The binder, an antibody Fv, covers an acidic surface of a bacterial protein that contains a large polyvalent protein associated domain. This surface combines a loop rich in lysine and aspartate with neighbouring strands and loops, where aromatic and aliphatic side chains lie among further carboxylates.

Target sequence: MRLNVNPLESVGDVKFGMTREEVRSIFGDAEEFKKDPDDDITTDDFGFCHVFYDEDDRCEAVEIFDAEVFIDGKQVYPIDMEKVIELLPDLEEDDIGPISYERSIGIYAPDDEMESILFGRDGYYD

Starting Fv: VH: QVQLVQSGAEVKKPGASVKVSCKAFGYTSTDRAQHWVRQAPGQGLEWVGWINLDSGKTNYAQKFQGRVTMTRDTSISTAYMELSRLRSDDTAVYYCARGHKKLPPFIIWGQGTMVTVSS VL: DIQMTQSPSSVSASVGDRVTIACRASESILLSLNWYQQRPGKAPQLLIYAATYLQSGVPSRFSGSGSGTDFTLTINSLQPEDFATYYCQQTWDKTWTFGGGTKLEIK

Backbone model:
Amino acid sequence: MRLNVNPLESVGDVKFGMTREEVRSIFGDAEEFKKDPDDDITTDDFGFCHVFYDEDDRCEAVEIFDAEVFIDGKQVYPIDMEKVIELLPDLEEDDIGPISYERSIGIYAPDDEMESILFGRDGYYD
Amino acid sequence: QVQLVQSGAEVKKPGASVKVSCKAFGYTSTDRAQHWVRQAPGQGLEWVGWINLDSGKTNYAQKFQGRVTMTRDTSISTAYMELSRLRSDDTAVYYCARGHKKLPPFIIWGQGTMVTVSS
Amino acid sequence: DIQMTQSPSSVSASVGDRVTIACRASESILLSLNWYQQRPGKAPQLLIYAATYLQSGVPSRFSGSGSGTDFTLTINSLQPEDFATYYCQQTWDKTWTFGGGTKLEIK
């Protein structure tokens, strides 16, 4: 599966700010879960990704596990960590993983192997 | 590296109180619940409650209502659990645990604090 | 409150065996289920979240399945380090509720 991402705007045909129903009409059937009982809003599991919603039930982030992801025609996931750092020079090292605060991009690679990549709305990591 | 470090072991008499601390290192978010879980010797895990580190809101298991107080001091990244009117069946290892809101589920646990209640 | 029933309470197995552990919720929790491994004298460690997703660094011989009320942890080809106690935990209803645990022992 191939996904074109416009940072801060869209993941494939899903745009940040879409309702849960709109996201499901695009990505298909989902099952819900809560990561923590303190969460008031459920997360949608589409298999290849998780979609997170804000307090108004609108898409605020997409975390991708199983897809080929492209920004401006260049593959950014899954690829070697060295390559993604070259392609995304605004990634900043953090104790919890590389993050672009400006573009709301998060990479989960605790053993130097990318396991997921997250794209969020403007300000997601503020 | 994200890490939770708890205070040392405590020995108490019945009727006393104990206050266990849990200090976070390498973890800057405070908008996530921090849980407390205990384990009596040879027994399973028992949830005590959580505190939201940002708002200070708490949720306690019914069994502990009226005996437990959870607080936090965000200036030193430390949460506390105080259990009062101790009795011998409160003897357990007490763990703190916390996840990360904006990364994949990543639940980390403190090393545990042994609390022994004996006369 | 949601109750979590775990079975069996203990199992004896040999290195190389396949083991399954069951967990049942008293009401639907959808996919809001975690599995933990606890070695003696250590804190629990997360193995699986959202019923089926492996935590980072967890070997692929572990797998989770189920949704709603019935869940299974499967360990394929047991290794010596897998002999531990396993707990399920729900994350749905404002609380954490743990199953009673399953102790996996060397046969």

Binder residues carry the prefix H: for the heavy chain or L: for the light chain, and residues without a prefix belong to the target. Numbering runs sequentially along each chain and follows no antibody scheme. Every structure and outcome here reflects how a predictive model sees the interface, and none was measured in a laboratory.

The mutant H:p.Leu103Ile, in CDR-H3, is predicted to bind more weakly than the starting design. H:Leu103 rests against Ile96 while its backbone hydrogen-bonds to Lys35. With isoleucine, the Fv cannot be placed reliably on the target, so its contacts are unknown. Moving the side-chain branch closer to the backbone may disturb the shape of the loop. The starting design remains the running best.

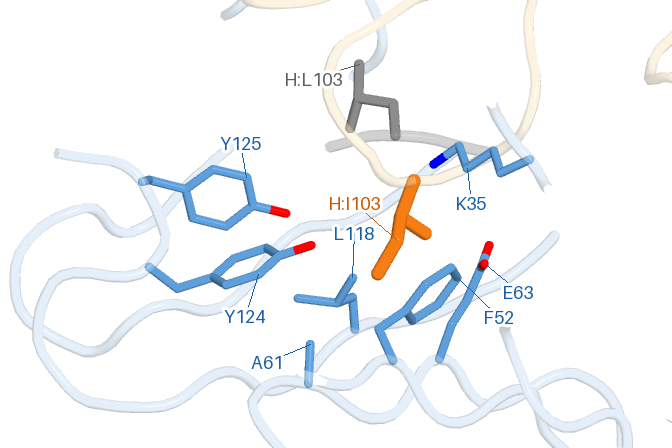
H:p.Leu103Ile is shown near Lys35, Glu63, Leu118 and Tyr124, with the old side chain gray, the new one orange and target residues blue. In every panel, a dashed line is a polar contact in that particular model; only those that persist from model to model count as bonds in the text.

In CDR-L3, L:p.Thr91Lys is expected to give a weaker binder. The threonine forms a hydrogen bond with the backbone of Lys34, whereas the lysine mutant has no dependable binding mode. A positive charge might seem suited to an acidic target, but a long cationic chain is probably a poor substitute for a short hydroxyl-bearing one beside Lys34 and Lys35.

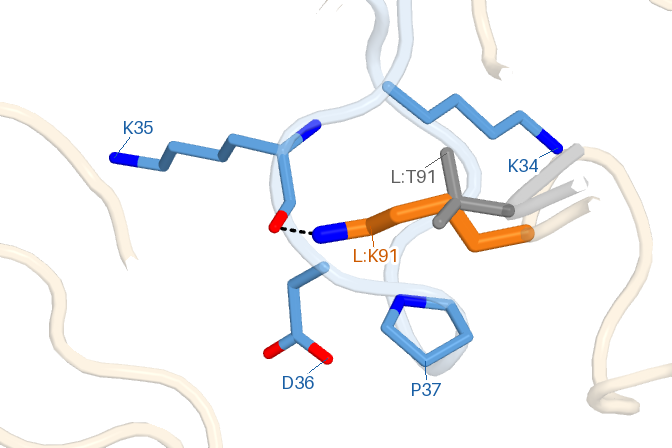
L:p.Thr91Lys is shown beside the target loop from Lys34 to Pro37.

With H:p.Pro105Tyr in CDR-H3, the Fv is predicted to bind more weakly. Proline lies against Lys35, and the mutant's placement is too uncertain to say what tyrosine touches. The large ring may be hard to accommodate, or the loop may need the rigidity of proline.

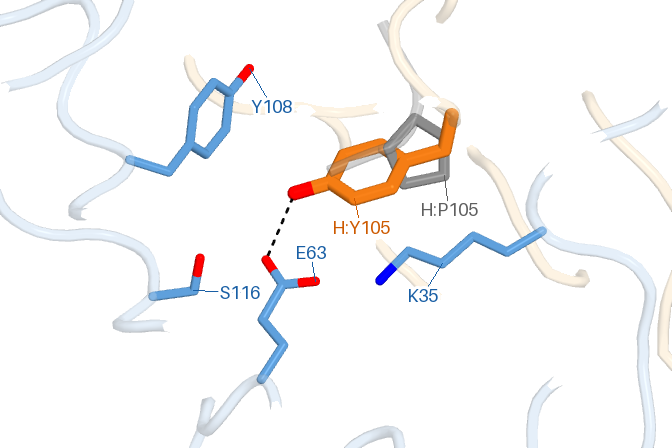
H:p.Pro105Tyr is drawn with Lys35, Glu63, Tyr108 and Ser116.

The double mutant L:p.Tyr49Asn + L:p.Tyr53Phe is expected to be a weaker binder. Framework residue L:Tyr49 only grazes His50 and Phe65. L:Tyr53, in CDR-L2, sits against Asp45, His50 and Phe65 and hydrogen-bonds to Asp45 and the backbone of Gly47. No trustworthy arrangement emerges for the mutant. Losing the L:Tyr53 hydroxyl is a plausible cause, but its effect cannot be separated from that of losing the L:Tyr49 ring.

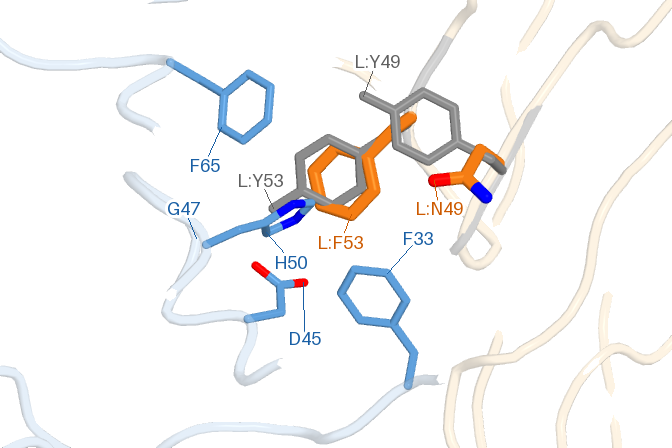
L:p.Tyr49Asn + L:p.Tyr53Phe is overlaid on the earlier design's pose, near Phe33, Asp45, Gly47, His50 and Phe65.

The CDR-H1 mutant H:p.Ala33Thr is predicted to bind more tightly. Alanine simply touches Asp38, while threonine hydrogen-bonds to it and also contacts Asp36. Elsewhere, H:Val2 comes to rest against Asp95. A small hydrogen-bond donor appears well matched to these loop carboxylates. The mutation is carried forward in the new running best.

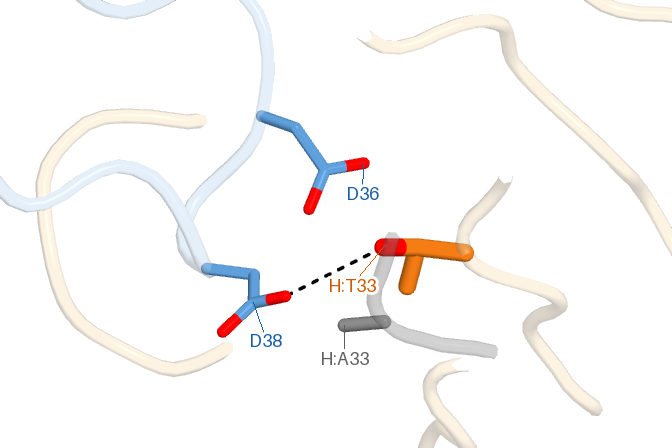
H:p.Ala33Thr is shown next to Asp36 and Asp38.

L:p.Trp96Ser, in CDR-L3, is expected to make a much stronger binder. Both side chains touch Pro37, so the contact at this position does not itself explain the gain. Nearby, however, L:Thr91 now reaches Pro37, and L:Lys94 hydrogen-bonds to the backbone of Asp38. Removing the bulky indole may let the target loop settle closer to CDR-L3. The running best now carries both H:Thr33 and L:Ser96.

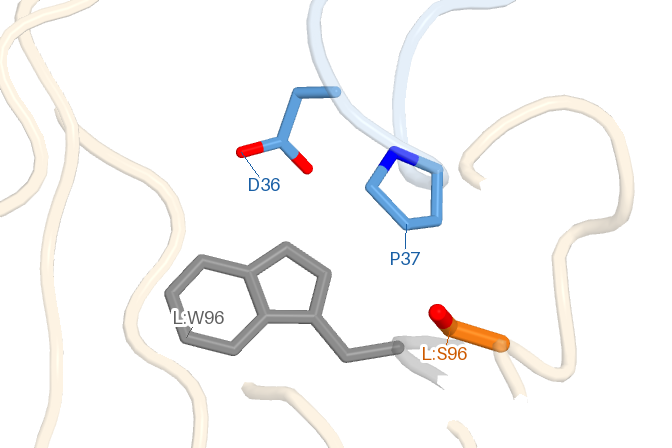
L:p.Trp96Ser is drawn with Asp36 and Pro37.

An Fv carrying H:p.Lys102Pro in CDR-H3 is predicted to bind more weakly than this running best. Lysine lies against Tyr124, whereas proline contacts Leu118 and makes a backbone hydrogen bond to Lys35. The new contacts apparently do not make up for the loss of a long side chain against the aromatic ring, and proline may also constrain the loop unfavorably.

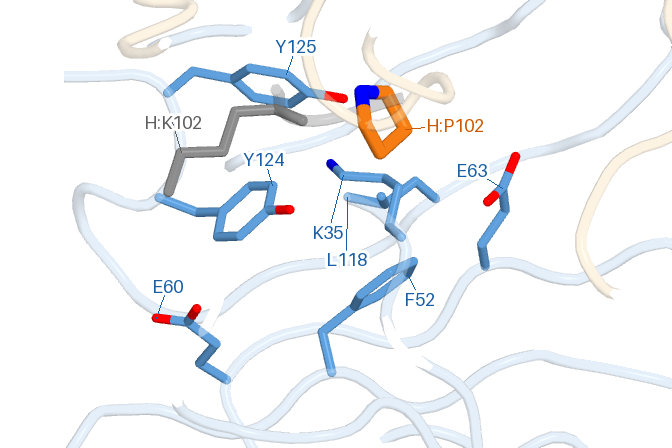
H:p.Lys102Pro is shown among Lys35, Leu118, Tyr124 and Tyr125.

The combination H:p.Asn52His + L:p.Thr91Glu is expected to be a much weaker binder. In CDR-H2, the hydrogen bond from H:Asn52 to Asp38 gives way to a glancing histidine contact. L:Glu91 still touches Pro37 but lacks threonine's bond to the Lys34 backbone. H:Thr33 also shifts its hydrogen bond from Asp38 to Asp36, and H:His35 loses its bond to Asp36. An extra carboxylate beside this acidic loop is probably unfavorable, although either mutation could be responsible.

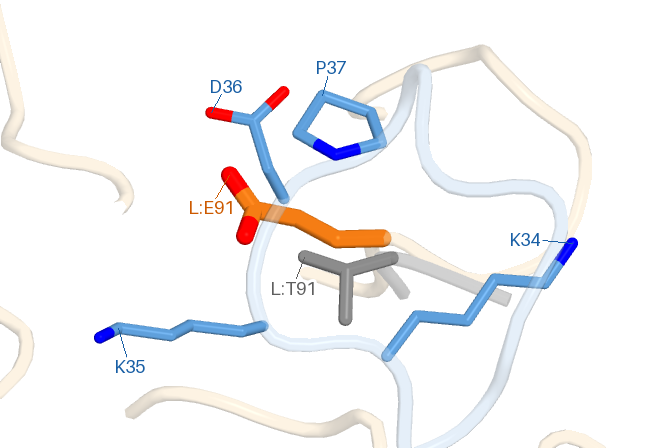
The L:p.Thr91Glu mutation is shown with Lys34, Lys35, Asp36 and Pro37.

With H:p.Thr33Ile, the design is predicted to bind much more weakly. Isoleucine preserves the packing against Asp36 and Asp38 but has no hydroxyl to bond with Asp38. The hydrogen bonds from H:His35 to Asp36 and from L:Lys94 to the Asp38 backbone disappear too. Since threonine fares better than both alanine and isoleucine, its polar group probably matters more than filling the space.

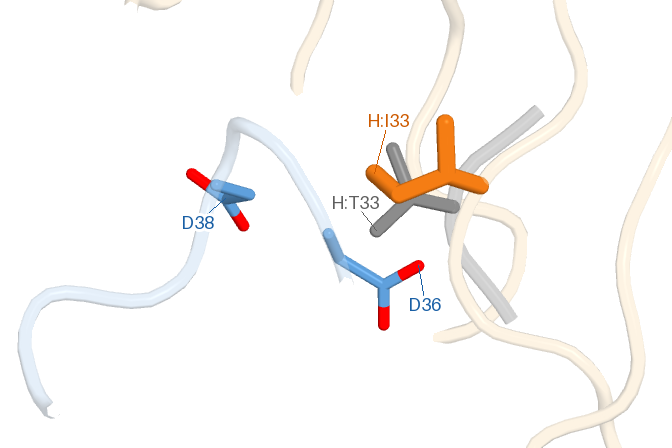
H:p.Thr33Ile is drawn beside Asp36 and Asp38.

The single mutation L:p.Tyr53Leu is expected to yield a much weaker binder. In the running best, tyrosine hydrogen-bonds to Asp45, His50 and the Gly47 backbone while lying against Asp45, His50 and Phe65. Leucine retains only the Phe65 contact. This partly polar patch seems to need the reach and hydroxyl of tyrosine as well as its hydrophobic surface.

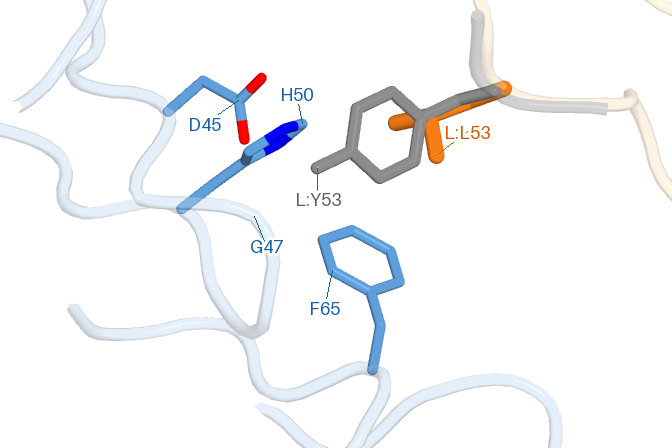
L:p.Tyr53Leu is shown with Asp45, Gly47, His50 and Phe65.

The mutant L:p.Leu30Gly + L:p.Ser96Tyr is predicted to bind far more weakly. In CDR-L1, glycine gives up most of leucine's contact with Glu32, while L:Tyr96 touches Pro37 as serine does. L:Ser32 gains a contact with Phe33, but H:Thr33 loses its packing against Asp36 and Asp38, and L:Lys94 loses its bond to the Asp38 backbone. Crowding by a large ring at L:96 would agree with the tryptophan result, though the glycine may contribute as well.

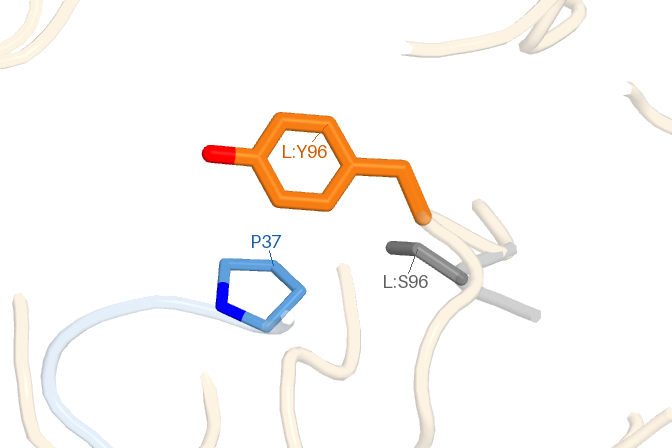
The L:p.Ser96Tyr mutation is drawn next to Pro37.

In CDR-H1, H:p.Thr28Arg leaves predicted binding about the same. Threonine hydrogen-bonds to Asp94, whereas arginine only brushes Glu93, Asp94 and Asp95. Contacts appear elsewhere between H:Trp50 and Pro37 and between H:Phe106 and Pro110. These, or a diffuse attraction to the acidic patch, may offset the lost bond. The running best keeps threonine.

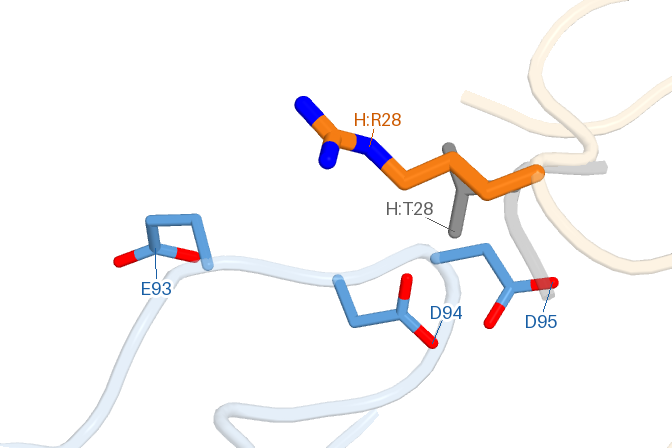
H:p.Thr28Arg is shown near Glu93, Asp94 and Asp95.

Together, L:p.Tyr53Asn + L:p.Thr91Asp are expected to produce a much weaker binder. Asparagine scarcely reaches Asp45, His50 and Phe65 and makes none of tyrosine's hydrogen bonds. L:Asp91 keeps the Pro37 contact but loses the bond to the Lys34 backbone. As in the mutant containing L:Glu91, H:Thr33 switches its bond from Asp38 to Asp36, and H:His35 no longer bonds to Asp36. H:Pro104 also loses contact with Glu63. A new salt bridge from H:Lys57 to Asp38 and a contact from H:Trp50 to Pro37 evidently fail to compensate. Both mutations plausibly contribute, in unknown shares.

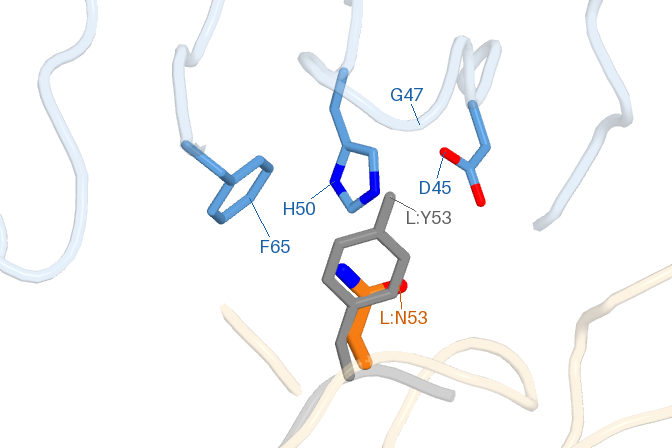
The L:p.Tyr53Asn mutation is shown with Asp45, Gly47, His50 and Phe65.

The CDR-H2 mutant H:p.Trp50Tyr is predicted to bind about as tightly as the running best. Tryptophan leans on Asp38, and tyrosine keeps that contact, adds a hydrogen bond to it and touches Pro37. The added contacts bring no clear benefit, which suggests that either aromatic residue serves here. Tryptophan is retained.

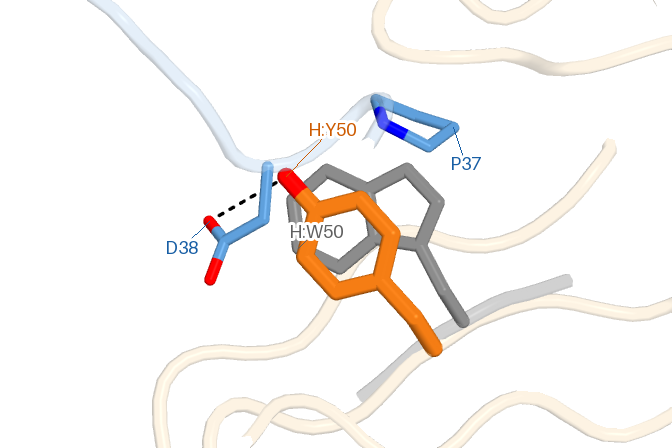
H:p.Trp50Tyr is drawn beside Pro37 and Asp38.

With H:p.Arg32Tyr + H:p.Pro104Gly, the Fv is predicted to bind more tightly. H:Arg32, in CDR-H1, pairs with Asp39 in the starting design but has no stable partner in the running best. Tyrosine instead lies against Asp95 and hydrogen-bonds to it. In CDR-H3, glycine exchanges proline's packing against Glu63 and Tyr108 for backbone hydrogen bonds to Lys35 and Glu63.

The surroundings adjust as well. H:Tyr27 meets Asp95, H:Trp50 meets Pro37, and the H:Lys102 backbone bonds to Tyr125. Meanwhile, Lys35 loses its bond to the H:Leu103 backbone and its contact with H:Pro105, and L:Lys94 releases the Asp38 backbone. A new anchor at Asp95 and a more adaptable CDR-H3 could each help, but neither mutation is tested alone. Both are carried forward.

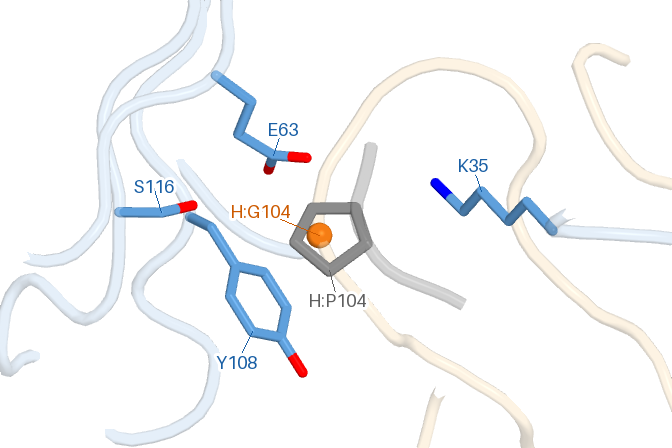
The H:p.Pro104Gly mutation is shown with Lys35, Glu63, Tyr108 and Ser116.

The best design overall is H:p.Arg32Tyr + H:p.Ala33Thr + H:p.Pro104Gly + L:p.Trp96Ser. Its interface is modelled with confidence, and it is expected to be a much stronger binder than the starting Fv.

Final sequence: VH: QVQLVQSGAEVKKPGASVKVSCKAFGYTSTDYTQHWVRQAPGQGLEWVGWINLDSGKTNYAQKFQGRVTMTRDTSISTAYMELSRLRSDDTAVYYCARGHKKLGPFIIWGQGTMVTVSS VL: DIQMTQSPSSVSASVGDRVTIACRASESILLSLNWYQQRPGKAPQLLIYAATYLQSGVPSRFSGSGSGTDFTLTINSLQPEDFATYYCQQTWDKTSTFGGGTKLEIK

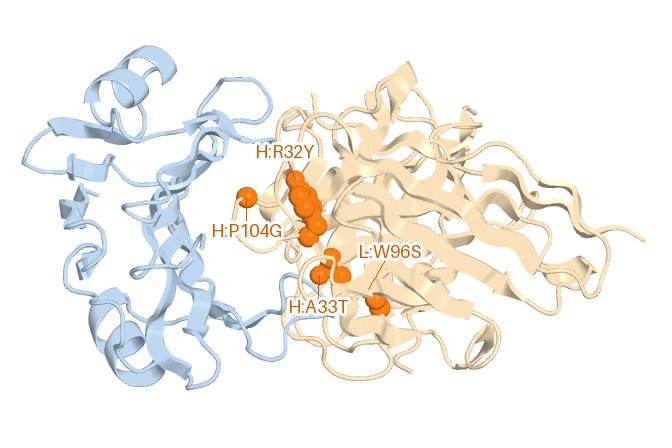
The whole final complex is shown with the target pale blue, the binder pale orange and the side chains that differ from the start as orange spheres.

Around the target loop from Lys34 to Asp40, the predictions favor small, neutral, polar side chains at the closely fitting positions: threonine at H:33 for Asp36 and Asp38, threonine at L:91 for the Lys34 backbone, and serine at L:96 against Pro37. In the final model, H:Asn52 also bonds to Asp38, H:Lys101 pairs with Asp38 and Asp39, and L:Lys94 pairs with Asp40. At the patch formed by Asp45, His50 and Phe65, the preferred partner is tyrosine at L:53, which supplies both a ring and a hydroxyl.

In CDR-H3, the predictions favor lysine at H:102 against Tyr124, leucine at H:103 against Ile96, Ile99 and Tyr108, and proline at H:105. Glycine at H:104 and tyrosine at H:32 are supported as a pair, while H:28 tolerates arginine and H:50 tolerates tyrosine. The predictions argue against a purely hydrophobic residue at H:33, a large aromatic at L:96, a shorter side chain at L:53 and a charge at L:91, although the evidence against acidic residues there comes only from double mutants.